Redesigning a minibinder against a DUF559 domain-containing protein

The target is a DUF559 domain-containing protein from Nitrospirales.

Target sequence: MTGPEKQLWLKLRARQFQGLKFRRQHGIGPYIVDFYCPERLLVLEIDGDSHADAEHILKDQERDHYLHSLGLHVVRYQNHDVMQNLDGVLEDLLNHIAAGSPSNRTQEDSTSPSPSLRRRGKES

Starting binder sequence: MIELLEALLRIVQAIIDALEDIYDYVFAEKERLAAGGGGGDEEERRAEAILAFLEPHMNFFYKIQKFLLKELRRERRRERRRKKKKKKKKQ

The two are predicted to dock like this:
């Protein structure tokens, strides 16, 4: 576990963040993700070597596609942001938690029929 | 072999999950003791010692998880190559 991962973990562990359980180094299919919140279907990744390198971009796209196919929302932060602006990272994470809440009504303003039908027309 | 590695990964994940749940419980108790205004210094130290004990054990199982996943990927690649060769020979 890297230094930025450790710094973020110190804020996420033991339900310290919004009362949510985060697991670290969690296995999802063929991948191990840095952090996973099952209560919000949220995956957090800390990128230390994010480049315009075509191979790295393609690998990230394949990983994200797989995780999205499981209904998971992937959020990425840079090492330097975690190390230099952890409060800003945590503030941004709050926005994603609100958006990913399974029972949070604020993101679901539809008057449509059953929730299962809403699944097909997933917004974004 | 693929099935064995998948079963081992499930077992290791369950162990990690249990250790993390214990960690959360002890950490919450440590935070409660710290908020109690200095009472229970010995209990707080005991909680810290338990957390310090848990961390390397959790890290050990994270490493095992990584190893098993690497082996599973290797076995899946071998299986795909074997199927591809069989299909090519059949043609």
């Amino acid at each position: 576990m890297t230094g930025p991962e450790k710094q973020l973990w110190l804020k996420l562990r033991a339900r310290q963040f919004q009362g949510l359980k985060f697991r670290r180094q969690h296995g999802i299919g063929p991948y191990i993700v840095d952090f996973y919140c099952p209560e919000r279907l949220l995956v957090l990744e800390i990128d230390g070597d994010s480049h315009a390198d075509a191979e790295h971009i393609l690998k990230d796209q394949e990983r994200d596609h797989y995780l999205h196919s499981l209904g998971l929302h992937v959020v990425r932060y840079q090492n330097h942001d975690v190390m230099q602006n952890l409060d800003g990272v945590l503030e941004d994470l709050l926005n994603h938690i609100a958006a990913g809440s399974p029972s949070n009504r604020t993101q679901e303003d539809s008057t449509s029929p059953s929730p299962s039908l809403r699944r097909r027309g997933k917004e974004s | 072999m693929i099935e064995l590695l998948e079963a081992l990964l499930r077992i290791v994940q369950a162990i990690i999950d249990a250790l993390e749940d214990i960690y959360d419980y002890v950490f919450a108790e440590k935070e409660r003791l710290a908020a109690g205004g200095g009472g229970g210094d010995e209990e707080e130290r005991r909680a810290e010692a338990i957390l310090a004990f848990l961390e390397p054990h959790m890290n050990f199982f994270y490493k095992i998880q990584k190893f098993l996943l690497k082996e599973l990927r290797r076995e899946r690649r071998r299986e795909r190559r074997r199927k591809k060769k069989k299909k090519k020979k059949k043609q």

All structures and binding outcomes here are computed predictions, with no affinity measurements behind them.

The starting binder is the first incumbent, the design to beat. The first variant changes its Gln13 to Asn and Glu55 to Ile. Gln13 hydrogen-bonds to target His26 and the Gly27 backbone, while Glu55 forms a salt bridge with target Arg24. Predicted affinity falls sharply, and no reliable pose emerges. Asn may be too short for those hydrogen bonds, and Ile cannot pair with a charge.

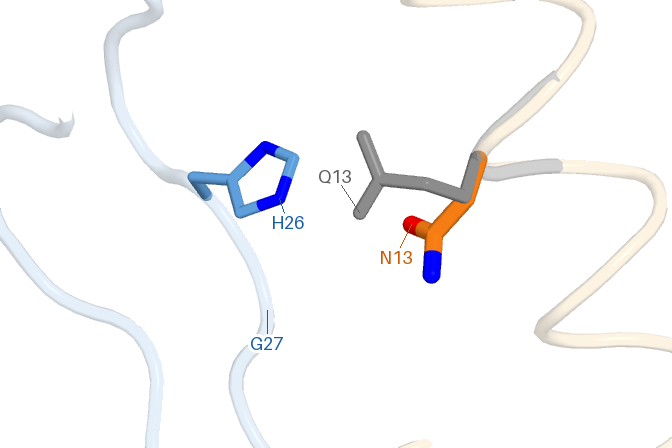
Gln13 to Asn near target His26 and Gly27, overlaid on the earlier design's pose, with the old side chain gray, the new one orange and target residues blue. These views use one predicted model apiece and draw its polar contacts as dashes; some don't hold up in repeat predictions, and the text doesn't count them.

Next, binder Glu20 goes to Thr and Phe27 to Tyr. Glu20 pairs with target Arg23 and makes a backbone hydrogen bond with Lys21; Phe27 rests against target Arg13 and Ala14. The predicted effect is negative. The placement is too uncertain to read contacts from, although Thr necessarily gives up the charge.

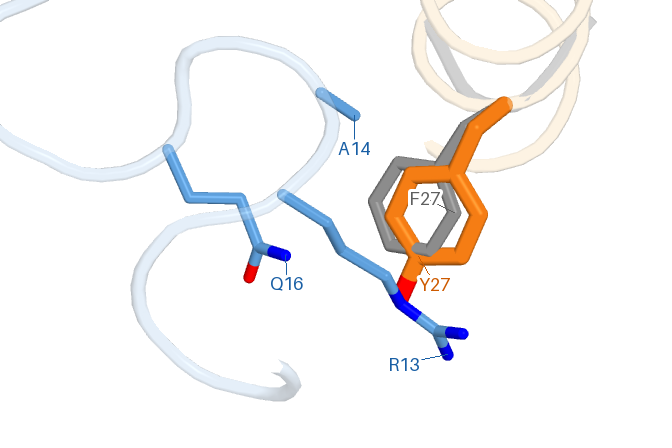
Phe27 to Tyr, with target Arg13, Ala14 and Gln16.

Another variant combines Glu55 to Gln with Arg73 to Phe. Glu55 holds the salt bridge to target Arg24, whereas Arg73 only grazes target Pro30. The result is a large predicted loss, again without a dependable pose. Neutralizing Glu55 is a plausible cause, but the aromatic substitution may also matter.

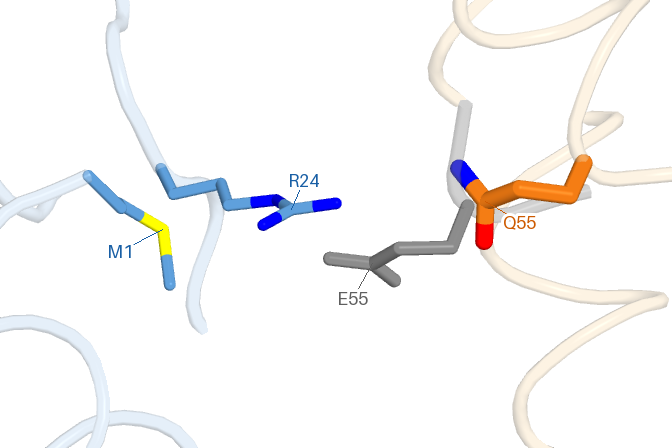
Glu55 to Gln, with target Met1 and Arg24.

Binder Gln13 now becomes Arg, and Leu69 becomes Ala. Gln13, on the first helix, bonds to target His26 and Gly27; Leu69, on the second, lies against target Pro30 and Ile32. Predicted affinity rises, making this the incumbent. Arg13 touches His26 without the old hydrogen bonds, and Ala69 keeps both contacts. Binder Leu72 and Arg73 now settle on Pro30, and Arg73 also on target Tyr31, while Glu20 and Asp24 lose some contacts. The smaller Ala may let the second helix approach the target's loop, though neither mutation is tested alone.

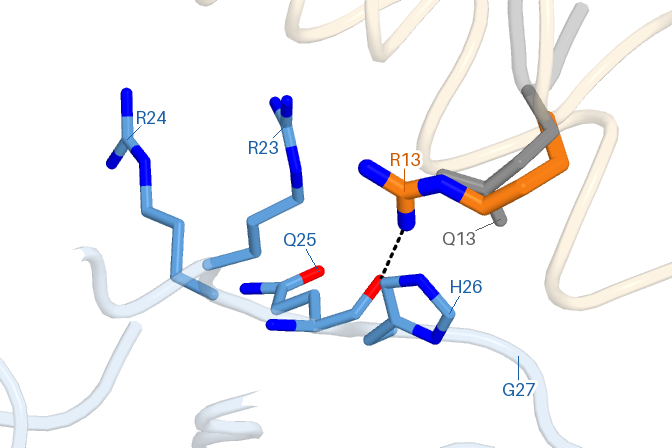
Gln13 to Arg, with target Arg23 through Gly27.

On this background come Glu20 to Gln, Tyr62 to Phe and Arg76 to Ile. Glu20 pairs with target Arg23, Tyr62 lies on target Arg24 and Gln25 and hydrogen-bonds to the former, and Arg76 touches target Pro30. The trio is predicted to strengthen binding and is carried forward. Gln20 bonds to the Arg24 backbone, Phe62 keeps the ring's packing, and Ile76 offers Pro30 a nonpolar surface. Binder Arg13 leaves His26 for target Gly27 and bonds to the backbones of Gly29 and Tyr31. These backbone bonds may underlie the gain, which belongs to the three mutations together.

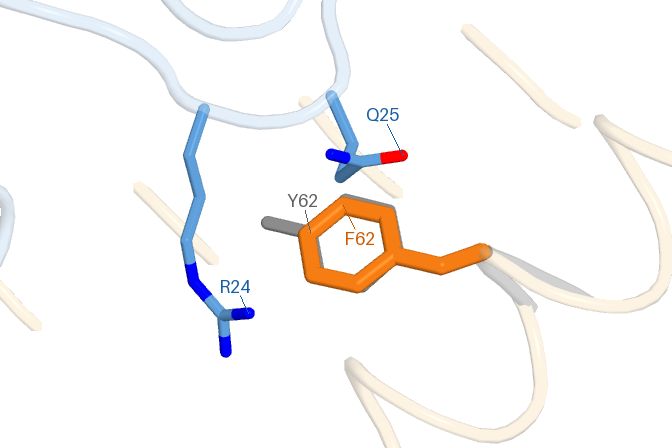
Tyr62 to Phe beside target Arg24 and Gln25, with the earlier binder superposed on the variant's pose.

The following variant takes binder Glu31 to Met and Arg73 to Lys. Glu31 has no lasting target contact, but Arg73 now bonds to the backbone of target Pro30 as well as touching Pro30 and Tyr31. Predicted affinity is lower. Met31 remains unengaged, and Lys73 packs without the hydrogen bond. Binder Arg13 also returns to His26, losing its backbone bonds, so the broad guanidinium group at 73 may help position the binder against this loop.

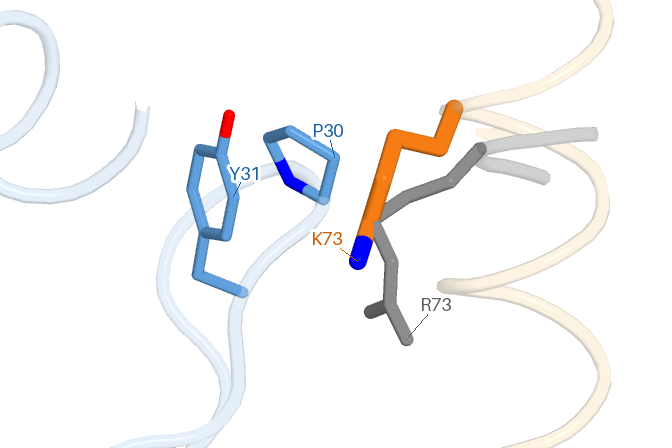
Arg73 to Lys, with target Pro30 and Tyr31.

Binder Glu31 to Lys is then paired with Leu72 to Glu. Of the old residues, only Leu72 has a steady partner, target Pro30. The predicted effect is strongly negative. Lys31 finds a hydrogen bond to target Gln16, but Glu72 hardly reaches Gly29 and Pro30, and binder Arg13 loses its bond to Tyr31. A carboxylate is probably a poor substitute for leucine against a nonpolar proline ring.

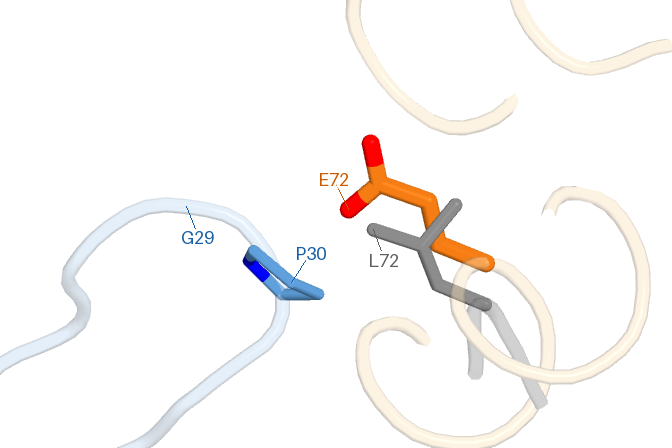
Leu72 to Glu, with target Gly29 and Pro30.

Three mutations on the second helix follow: Met58 to Ile, Phe62 to Met and Leu72 to Tyr. Met58 brushes target Arg24, Phe62 covers Arg24 and Gln25, and Leu72 sits on Pro30. Together they are predicted to weaken binding. Ile58 and Met62 keep similar contacts and Tyr72 adds target Gly29, but binder Arg13 loses both backbone bonds. The bulkier Tyr may disturb the fit at the loop.

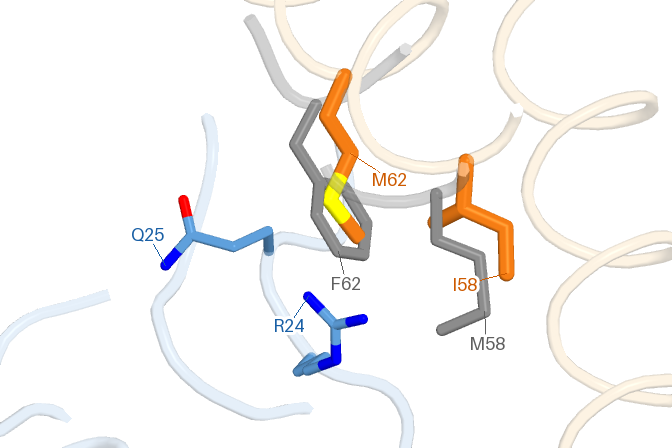
Phe62 to Met and Met58 to Ile, with target Arg24 and Gln25.

Binder Arg13 next reverts to Gln while Gln65 changes to Leu. Arg13 bonds to the backbone at target Gly29 and Tyr31; Gln65 does so at Gln25 and Gly27 and also touches Ile32. Predicted affinity drops steeply, with no trustworthy pose. Leu has no side-chain hydrogen-bonding groups and Gln is shorter than Arg, so both sets of bonds are probably compromised.

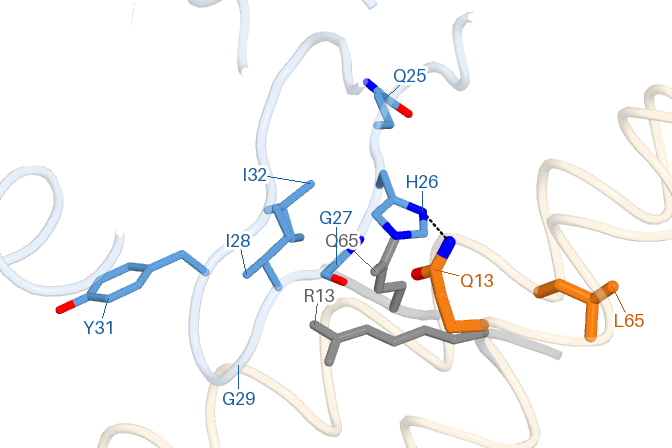
Arg13 to Gln and Gln65 to Leu, with target Gln25 through Gly29, Tyr31 and Ile32.

Another set is Asp17 to Met, Asp24 to Asn and Leu72 to His. Asp17 pairs with target Arg23, Asp24 skims target Ala14 and Lys21, and Leu72 contacts Pro30. A predicted loss follows. Met17 merely leans on Arg23, Asn24 touches target Trp9, and His72 stays on Pro30. Binder Gln65 loses its bond to Gly27, and Ile76 leaves Pro30. The added packing apparently cannot repay these losses and the missing salt bridge.

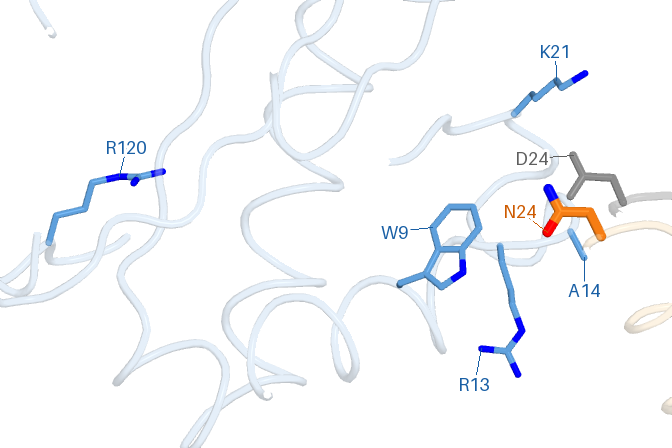
Asp24 to Asn, with target Trp9, Arg13, Ala14, Lys21 and Arg120.

Binder Gln20 to Phe and Phe62 to Glu both concern target Arg24: Gln20 bonds to its backbone, and Phe62 lies across it and Gln25. Predicted affinity falls. Yet Phe20 contacts target Trp9, Arg23 and Arg24, Glu62 forms a salt bridge with Arg24, and binder Asp24 gains one with Arg23. Exposed salt bridges compete with water and may be worth less than the hydrogen bond and ring packing they replace.

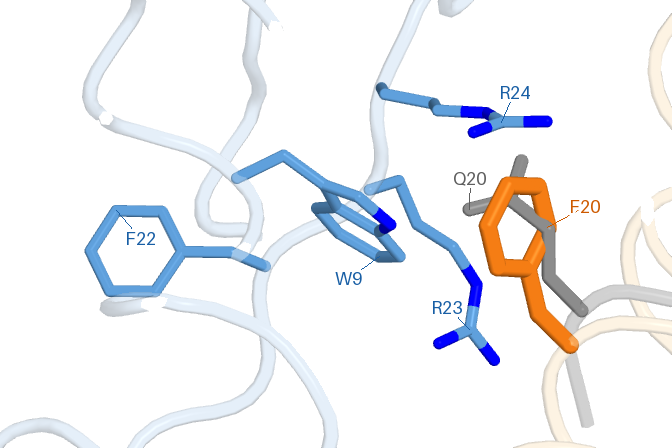
Gln20 to Phe, with target Trp9, Phe22, Arg23 and Arg24.

Binder Glu55 to Asn and Phe62 to Met alter, respectively, the salt bridge to target Arg24 and the ring against Arg24 and Gln25. This pair has lower predicted affinity than the incumbent. Asn55 makes no stable contact, Met62 keeps only Gln25, and binder Phe27 slips off target Ala14. Leaving Arg24 without either partner is the likely cost.

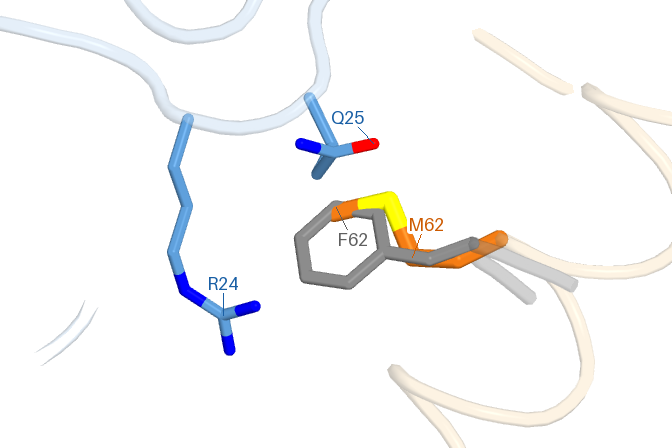
Phe62 to Met, with target Arg24 and Gln25.

The next variant carries Met58 to Gly, Ala69 to Leu and Ile76 to Tyr. The old residues touch target Arg24 (faintly), Ile32 and Pro30, respectively. The mutations are predicted to weaken binding. Leu69 reaches Pro30 and Ile32, but binder Leu72 and Arg73 lose their packing on Pro30, Gly58 and Tyr76 have no steady partners, and the Glu55 salt bridge disappears. This fits the idea that Leu69 holds the helix away, although glycine may also destabilize it.

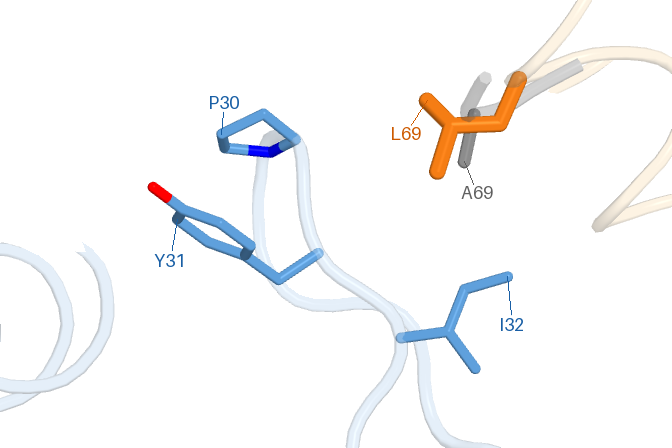
Ala69 to Leu, with target Pro30, Tyr31 and Ile32.

Binder Asp21 then becomes Glu, and Arg73 becomes His. Asp21 bridges target Lys21 and Arg23, while Arg73 engages target Pro30 and Tyr31. Predicted affinity is much lower. Glu21 preserves both salt bridges, but His73 abandons the loop and only grazes target Lys59, making position 73 the likelier source of the loss.

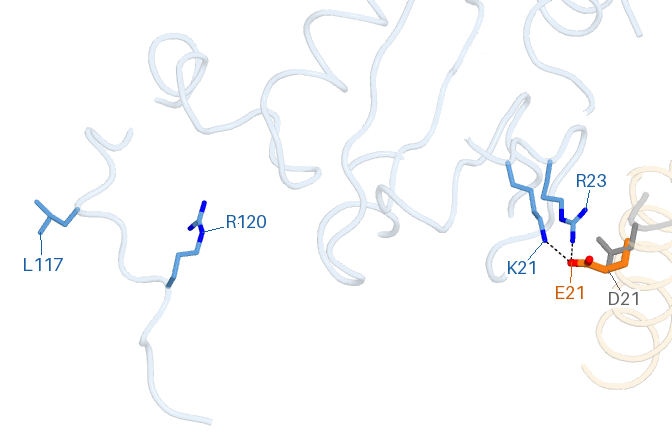
Asp21 to Glu, with target Lys21, Arg23, Leu117 and Arg120.

Three binder acids change together: Asp21 to Asn, Asp24 to Phe and Glu55 to Asp. Asp21 pairs with target Lys21 and Arg23, Asp24 is marginally in contact, and Glu55 pairs with target Arg24. The predicted effect is negative. Asp55 keeps its salt bridge and Phe24 lies on Lys21, but Asn21 trades two salt bridges for a hydrogen bond to Arg23. Removing negative charge opposite this basic patch probably hurts.

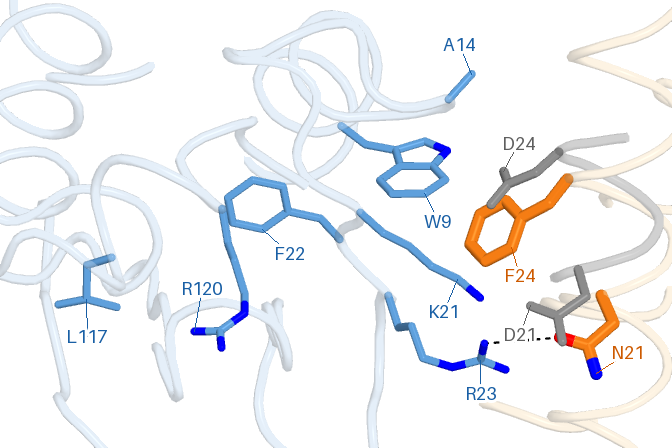
Asp24 to Phe and Asp21 to Asn, with target Trp9, Ala14, Lys21, Phe22, Arg23, Leu117 and Arg120.

Binder Tyr23 to Asp comes with Arg80 to Lys. Tyr23 hydrogen-bonds to target Arg13, and Arg80 forms a salt bridge with target Glu62. The outcome is a predicted gain, and the variant becomes the incumbent. Asp23 makes a salt bridge with target Arg13, whereas Lys80 scarcely meets Glu62. The new charge pair is the more evident explanation, although it is not tested separately.

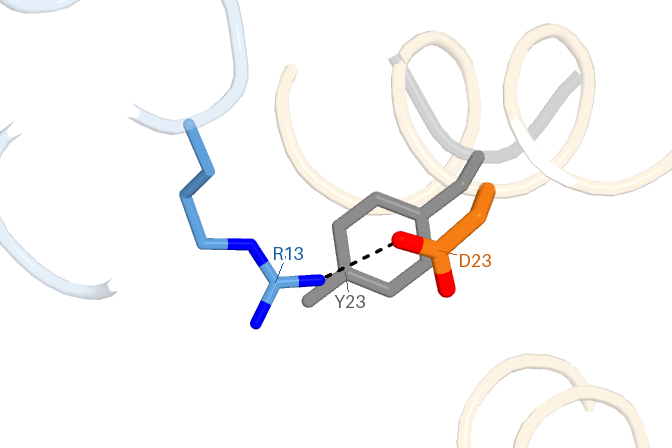
Tyr23 to Asp, with target Arg13.

Binder Arg73 to Tyr is combined with Arg77 to Gln. Arg73 engages target Pro30 and Tyr31; Arg77 pairs with target Glu62 but lies against the like-charged Lys59. Predicted affinity is essentially unchanged, and the incumbent stays. Tyr73 packs on Pro30, Tyr31 and Lys59, and both new residues hydrogen-bond to Glu62. These contacts and the relieved repulsion may offset the lost salt bridge and the lost backbone bonds from position 73 to Pro30 and from binder Arg13 to Tyr31.

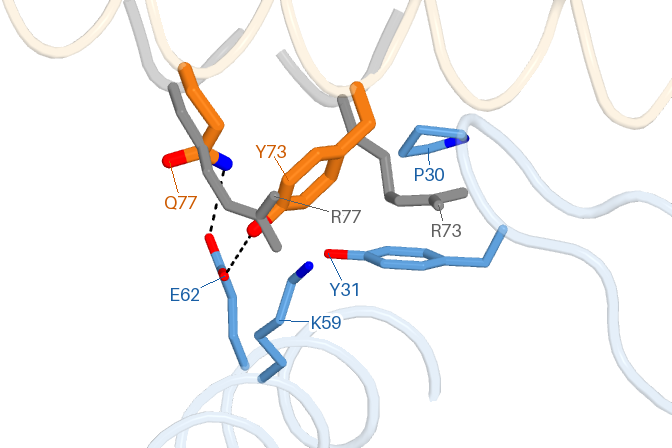
Arg73 to Tyr and Arg77 to Gln, with target Pro30, Tyr31, Lys59 and Glu62.

The best design therefore carries Gln13 to Arg, Glu20 to Gln, Tyr23 to Asp, Tyr62 to Phe, Leu69 to Ala, Arg76 to Ile and Arg80 to Lys. Its predicted affinity is far higher than that of the starting binder, and its interface is modelled with confidence.

Final binder sequence: MIELLEALLRIVRAIIDALQDIDDYVFAEKERLAAGGGGGDEEERRAEAILAFLEPHMNFFFKIQKFLAKELRREIRREKRRKKKKKKKKQ

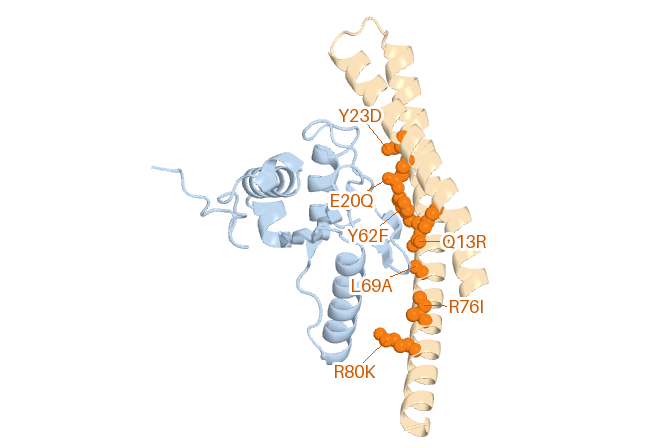
The final complex, with the target pale blue, the binder pale orange and the side chains that differ from the start as orange spheres.

Because mutations are tested in groups, the preferences at single positions remain inferences. Against the target's basic Arg13, Lys21, Arg23 and Arg24, the predictions favor acids at binder positions 17, 21, 23 and 55, with Phe27 and Phe62 supplying flat packing surfaces. Along the target backbone from Arg24 to Tyr31, they favor long hydrogen-bonding side chains: binder Arg13, Gln20, Gln65 and Arg73. Around target Pro30 and Ile32, they favor a small Ala69 flanked along the helix by aliphatic Leu72 and Ile76. Tyr73 is tolerated alongside Gln77.

The predictions argue against neutralizing the paired acids, replacing the ring at 62, adding bulk at 69 or charge at 72, putting Lys or His at 73, and trading backbone hydrogen bonds for extra side-chain contacts.